Q: What is the target, and where does the binder sit?

A: It is a putative ATP-dependent zinc protease domain-containing protein from Cerasicoccus. The site is mostly loops, rich in lysine and arginine, with some nonpolar patches. All structures and binding outcomes here are computational estimates, and none has been measured.

Q: The target sequence is: MPAINKRNQHQPALIGWKETIDLPDWGIRNLVAKADTGAKSSAIDVRGIEMLPEGRVRFVIAADRKDKSLKQIIEADVVTESKVRSSNGILQQRVKVSTTLQIGRHKKKVTFSLVDRRSMICRAILGREALEGDFVVDSAQKYLHGKRRKPLLE

The starting design, a helical minibinder, is: MSVVERGVEELIRLLKERLPEEYYKQIDEIYRYLKKYKPKDFEDFRDATYEFAHFAADDAHDKGLDEDELEKEIIEAVEEVIRSQ

Predicted starting complex, target first:
Amino acid sequence: MPAINKRNQHQPALIGWKETIDLPDWGIRNLVAKADTGAKSSAIDVRGIEMLPEGRVRFVIAADRKDKSLKQIIEADVVTESKVRSSNGILQQRVKVSTTLQIGRHKKKVTFSLVDRRSMICRAILGREALEGDFVVDSAQKYLHGKRRKPLLE
Amino acid sequence: MSVVERGVEELIRLLKERLPEEYYKQIDEIYRYLKKYKPKDFEDFRDATYEFAHFAADDAHDKGLDEDELEKEIIEAVEEVIRSQ
């Protein structure tokens, strides 16, 4: 028996709850991402977020946090920019950018919130916006589309 | 012992204080990695620890342990070590 009718009209790719992803537009390979159906938005761990003129942003991603030779300086168009007030009344800027997400052979344009280091050992969270229509998550599997590379020493 | 080297020792002490013995193999792997890598400063210490931590967390999950608990404790301990310096 086929799956329910909505799935039969669109055939999403199966992914595990953790996958190795690539960001080919930025030359970034082998980041670990978690699928999080409890989150609407996706997020990516970056450094050095700097707003530029004409609706642009600069930031840094390294494919391996400890390997500075894999560091990529990225300039991208701001998709959305908003300010969120914390409980202390401090405005925190939230910046979103779009790029191509690749998981195995599957590519999709995805919007990421830029996040600086506080909450993530994995490098990215894929929320419902990234998953809906294109990916189905198997909560019992990891790395269906590749294995995480081990970190290089030195 | 350098300040960063003391930070590595303190990280391991905190993790073993806060996590049950079932996690000690993963904690010891993190320790062995950091001793061999020899972080240069606390930014390097954070990056190296986090980079290896997700391998340790994957291994913990494969052994039936709580990957999220391990990751949370690593983040908290690393940031505490850095803050105390």
């Amino acid at each position: 028996m086929p799956a329910i009718n909505k799935r039969n009209q669109h055939q999403p790719a199966l992914i595990g709850w953790k996958e190795t992803i690539d960001l080919p537009d930025w030359g970034i390979r082998n980041l670990v991402a978690k699928a999080d159906t409890g989150a609407k938005s996706s997020a990516i761990d970056v450094r050095g977020i700097e707003m530029l003129p004409e609706g642009r942003v600069r930031f840094v991603i390294a494919a391996d946090r400890k390997d500075k030779s894999l560091k990529q300086i990225i300039e991208a168009d701001v998709v959305t920019e908003s300010k969120v007030r914390s409980s202390n009344g401090i405005l925190q800027q939230r910046v979103k950018v779009s790029t191509t997400l690749q998981i195995g052979r599957h590519k999709k344009k995805v919007t990421f919130s830029l996040v600086d280091r506080r909450s993530m050992i994995c490098r990215a969270i894929l929320g419902r916006e990234a998953l809906e229509g294109d990916f189905v998550v198997d909560s019992a599997q990891k790395y269906l589309h590749g294995k995480r590379r081990k970190p290089l020493l030195e | 012992m350098s300040v960063v080297e003391r930070g590595v020792e303190e990280l391991i002490r905190l993790l073993k204080e806060r996590l049950p013995e079932e996690y000690y193999k993963q904690i010891d792997e993190i320790y062995r990695y950091l001793k061999k890598y020899k972080p240069k400063d606390f930014e390097d210490f954070r990056d190296a620890t986090y980079e290896f931590a997700h391998f340790a967390a994957d291994d913990a999950h494969d052994k039936g342990l709580d990957e999220d608990e391990l990751e949370k404790e690593i983040i908290e301990a690393v940031e505490e070590v850095i803050r105390s310096q």

Each round alters the template, the best binder so far. What does H to E at position 54, in helix 3, do?

A: It is predicted to strengthen binding, and becomes the template. Histidine lies against target V32 and R148; glutamate keeps V32 and meets I121 instead. Its negative charge plausibly suits the basic surroundings, though no salt bridge appears in this round.

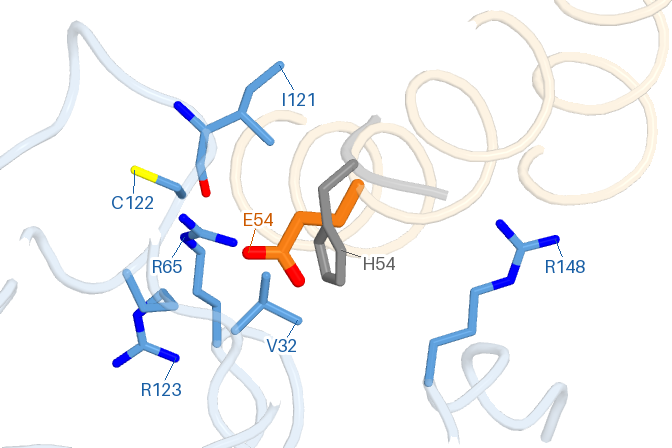
H to E at position 54 near target V32, I121 and R148, with the old side chain gray, the new orange and target residues blue. In every panel, a dashed line is a polar contact in that particular model; the text counts only contacts that most of the models share.

Q: And D to E at position 47, also in helix 3?

A: The swap is predicted to be neutral, so the template stands. Aspartate touches target R65 and K66, while the longer glutamate forms salt bridges with target R47 and R65. Lost contacts with target K66 and L153 may offset them.

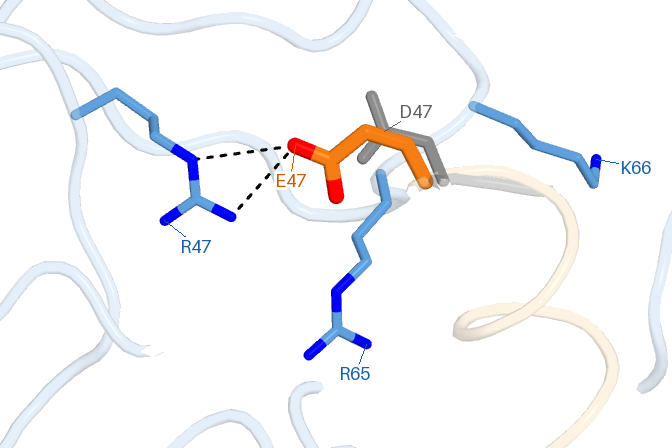
D to E at position 47, with target R47, R65 and K66.

Q: What about D to E at position 47, Y to F at 50 and A to L at 57 together?

A: Predicted affinity rises, and all three carry forward. Binder E47 again forms those salt bridges. Without tyrosine's hydroxyl, F50 keeps target R65 and I121 and adds S119 and M120. L57 reaches target I121, where alanine has no steady partner, and binder E54 now pairs with target K18. Better covering of the nonpolar patch may explain the gain, but no swap can take sole credit.

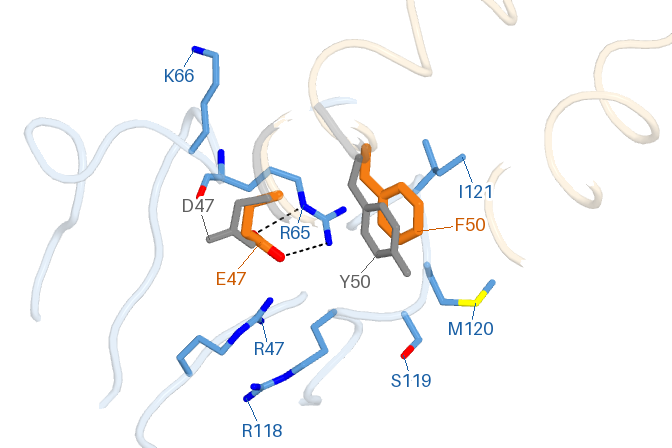
Y to F at position 50 and D to E at 47, with target R47, R65, M120 and I121.

Q: Next is E to Q at position 47, F to V at 52 and D to W at 58, all in helix 3.

A: The set is predicted to be deleterious and is dropped. Binder Q47 loses the salt bridges and moves to target R118. V52 gives up phenylalanine's contacts with target K150, P151 and L153. W58 trades charge pairs with target K142 and K147 for contact along R148 to K150. The whole binder shifts, so blame is hard to assign.

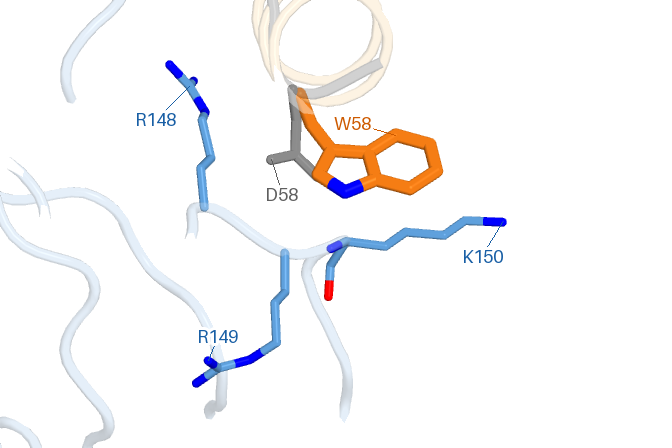
D to W at position 58, with target R148, R149 and K150 and the old binder overlaid on the new pose.

Q: How about E to L at position 54, L to Y at 57 and, in helix 4, E to Y at 67?

A: Predicted affinity falls sharply, and the template stays. Binder L54 adds contact with target I121 and C122 but loses the K18 salt bridge. Y57 leaves target I121. Y67 keeps target W17 but cannot replace glutamate's pairing with K18 and K142. The new contacts apparently fail to repay these losses.

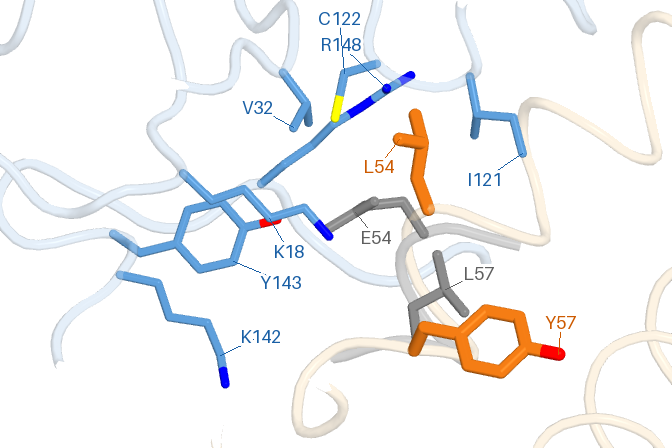
E to L at position 54 and L to Y at 57, with target K18, V32, I121 and C122.

Q: What follows from E to P at position 47, A to E at 48 and E to S at 51?

A: They are predicted to weaken binding greatly and are discarded. Binder E51 nestles against target D64, R65 and K66, hydrogen-bonds to the R65 backbone and pairs with R148; serine keeps only a contact with R65. Proline removes position 47's salt bridges and may distort helix 3, while E48, like alanine, only grazes the target.

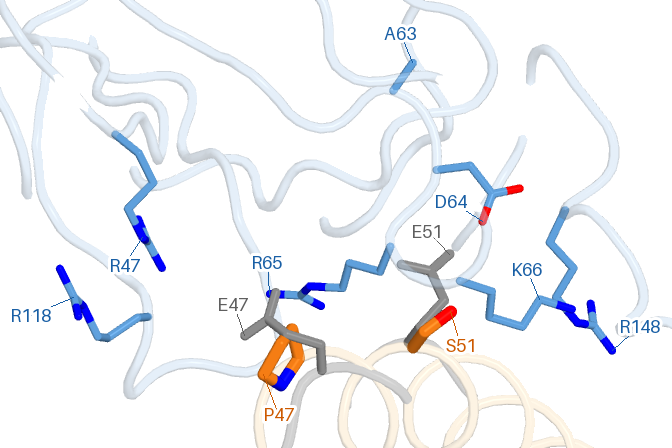
E to S at position 51 and E to P at 47, with target D64, R65, K66 and R148.

Q: And H to R at position 61, late in helix 3?

A: This is predicted to be deleterious, so histidine stays. Both residues rest against target K142, but binder D62 loses its salt bridge to target K147. Added positive charge is probably unwelcome beside a lysine.

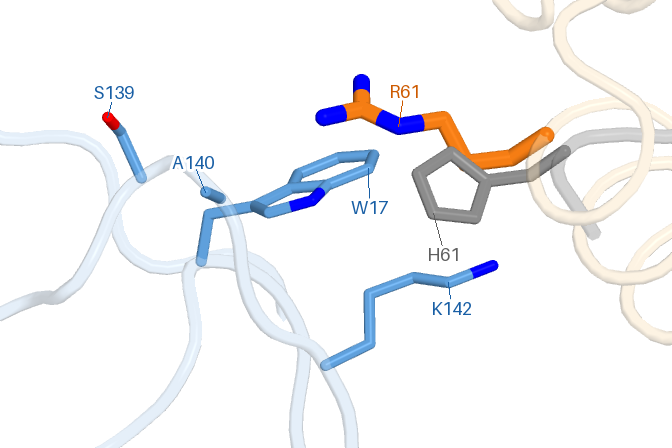
H to R at position 61, with target W17 and K142.

Q: What does F to V at position 55, in the same helix, do?

A: Predicted affinity falls steeply, and phenylalanine is kept. Its ring spans target R148, R149, K150 and P151, whereas valine reaches only R148. Binder F52 also loses target P151, suggesting that the large ring holds this loop close.

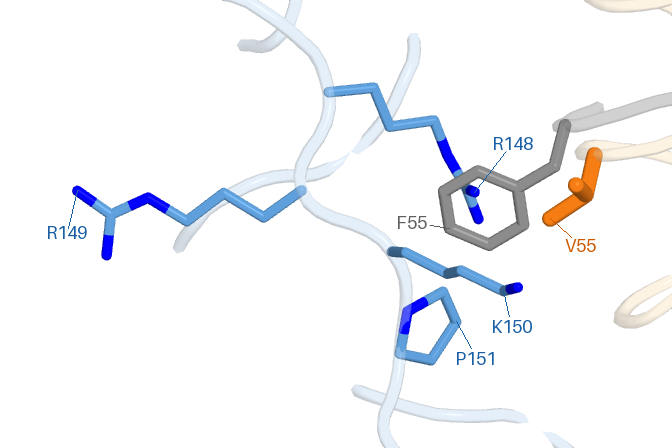
F to V at position 55, with target R148 to P151.

Q: What about L to E at position 57, E to S at 67 and E to F at 71, in helix 4?

A: Binding is predicted to weaken markedly, leaving the template unchanged. Binder E57 leaves target I121 to pair with K18 and K34, while F71 does roughly the reverse, trading K34 for I121. S67 loses target W17, K18 and K142. Exchanging roles apparently does not make up for an idle position 67, though the effects cannot be separated.

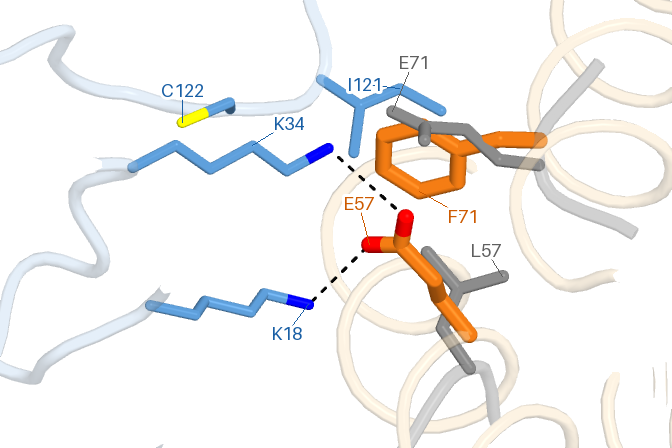
L to E at position 57 and E to F at 71, with target K18, K34 and I121.

Q: And E to N at position 54?

A: It is predicted to be strongly deleterious, so glutamate remains. Shorter and uncharged, asparagine loses the salt bridge to target K18 and only skims V32, I121 and R148. Charge and reach both seem to count.

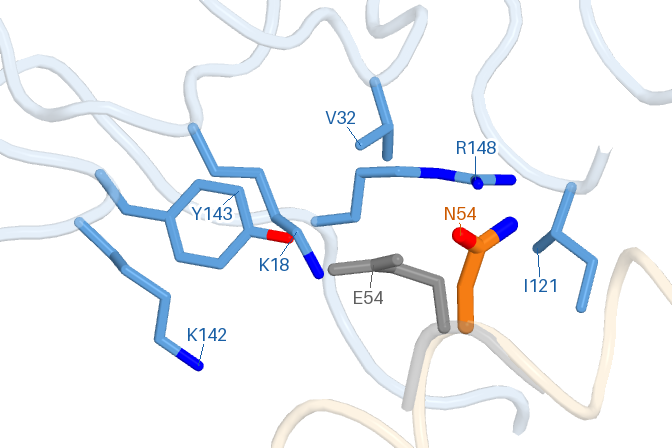
E to N at position 54, with target K18, V32, I121 and R148.

Q: Next come R to F at position 46, F to Y at 50 and A to P at 53, all in helix 3.

A: Predicted affinity plunges, and none is kept. In the template, binder F50 and A53 sit against target I121, and R46 brushes target R118. The variant cannot be placed reliably, so its contacts offer no explanation. A mid-helix proline is a plausible culprit.

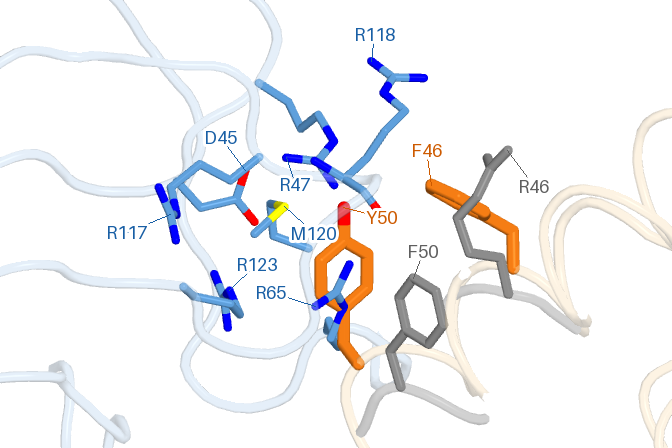
F to Y at position 50 and R to F at 46, overlaid on the earlier pose near target R65, R118 and M120.

Q: What about R to E at position 32, in helix 2?

A: It is predicted to be neutral, and the template stands. Arginine only brushes target L153 and E154, and glutamate has no lasting partner, which fits a position at the rim.

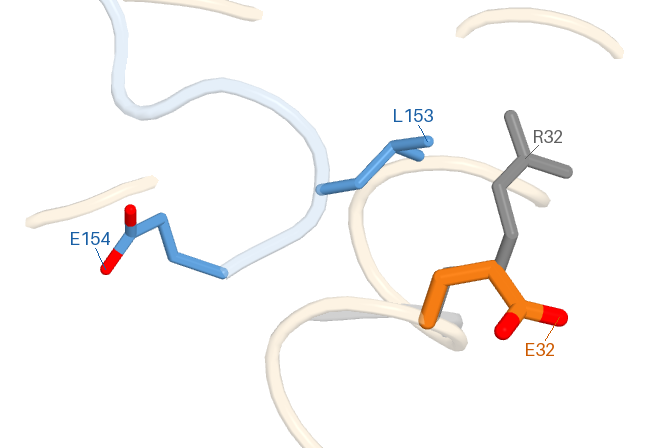
R to E at position 32, with target L153 and E154.

Q: And E to D at position 71?

A: This swap is predicted to be beneficial and joins the template. Glutamate forms a salt bridge with target K34, whereas the shorter aspartate only lightly touches K34 and I121. The contacts do not explain the gain.

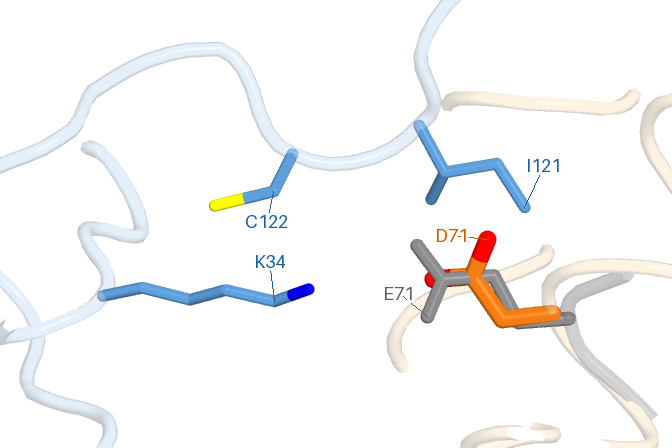
E to D at position 71, with target K34 and I121.

Q: How does R to W at position 46 fare?

A: It is predicted to weaken binding severely, so arginine stays. Tryptophan turns a glancing touch on target R118 into fuller contact with target R47 and R118. However, binder E47 loses target K66 and F50 loses target S119, so the bulky ring may displace its neighbors.

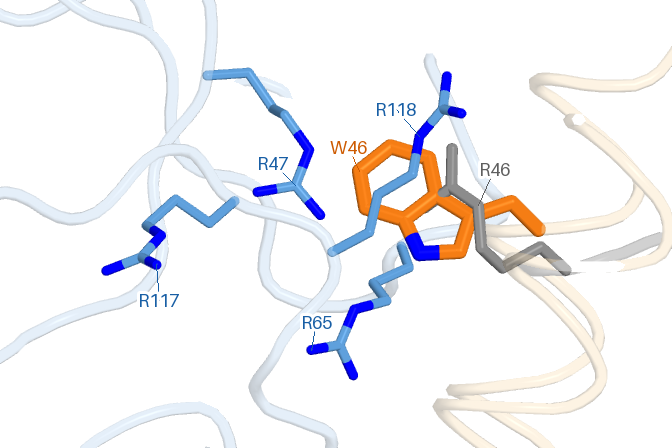
R to W at position 46, with target R47 and R118.

Q: And R to K at position 32?

A: Predicted affinity falls, and the swap is dropped. Both side chains just graze target L153, but binder E29 and F52 lose their contacts with it. Why lysine costs something when glutamate does not is unclear.

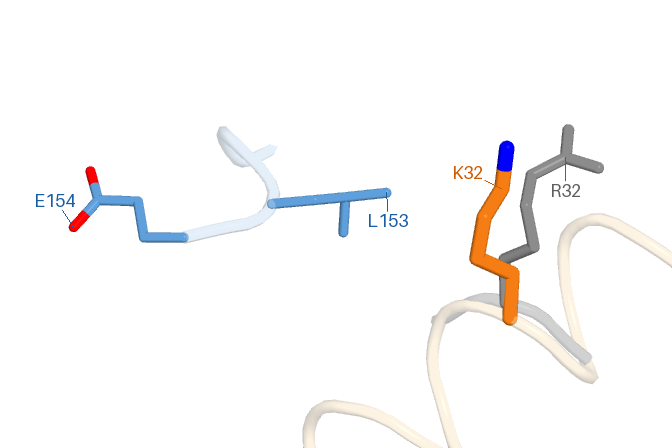
R to K at position 32, with target L153 and E154.

Q: What about E to D at position 47, F to Y at 50 and H to R at 61?

A: The set is predicted to be highly deleterious and is not kept. Binder D47 loses the salt bridge to target R65, while Y50 and R61 keep their predecessors' partners. Binder D58 and D62 both lose target K147. R61 is unfavorable alone, but each swap's share here is unknown.

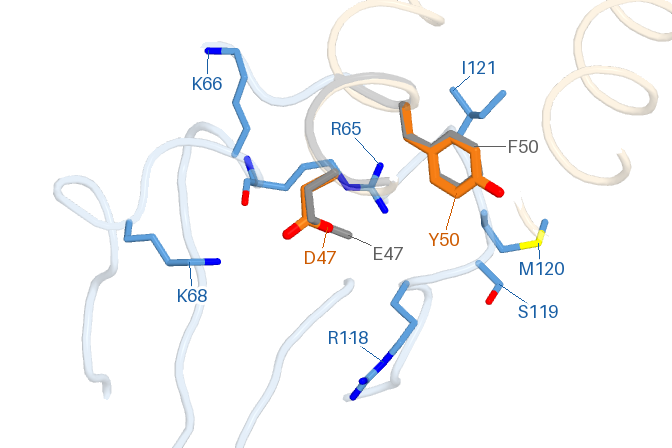
F to Y at position 50 and E to D at 47, with target R65, K66, M120 and I121.

Q: Which design is best overall?

A: The one carrying E47, F50, E54, L57 and D71, which is predicted to bind far better than the start.

Its sequence is: MSVVERGVEELIRLLKERLPEEYYKQIDEIYRYLKKYKPKDFEDFREATFEFAEFALDDAHDKGLDEDELDKEIIEAVEEVIRSQ

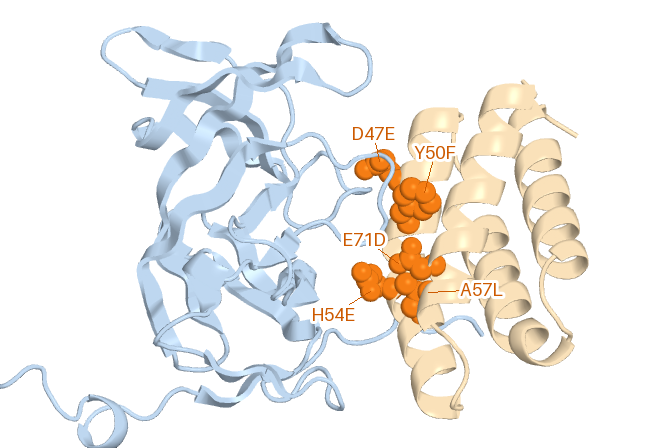
The final complex, with the target pale blue, the binder pale orange and side chains differing from the start as orange spheres.

Q: What does this target want from a binder?

A: The predictions favor an unbroken helix 3 that mixes acidic and nonpolar side chains. Single swaps support glutamate at binder position 54, facing target K18, and a large ring at 55, along target R148 to P151. They also favor histidine over arginine at 61 and aspartate over glutamate at 71.

Combined swaps suggest, less firmly, F50, A53 and L57 around target I121, F52 by target P151, and acids at 47, 51, 58 and 67 facing the target's arginines and lysines. The predictions disfavor tryptophan at 46, lysine at 32 and, tentatively, proline in helix 3. An extra salt bridge or contact is no guarantee of higher predicted affinity.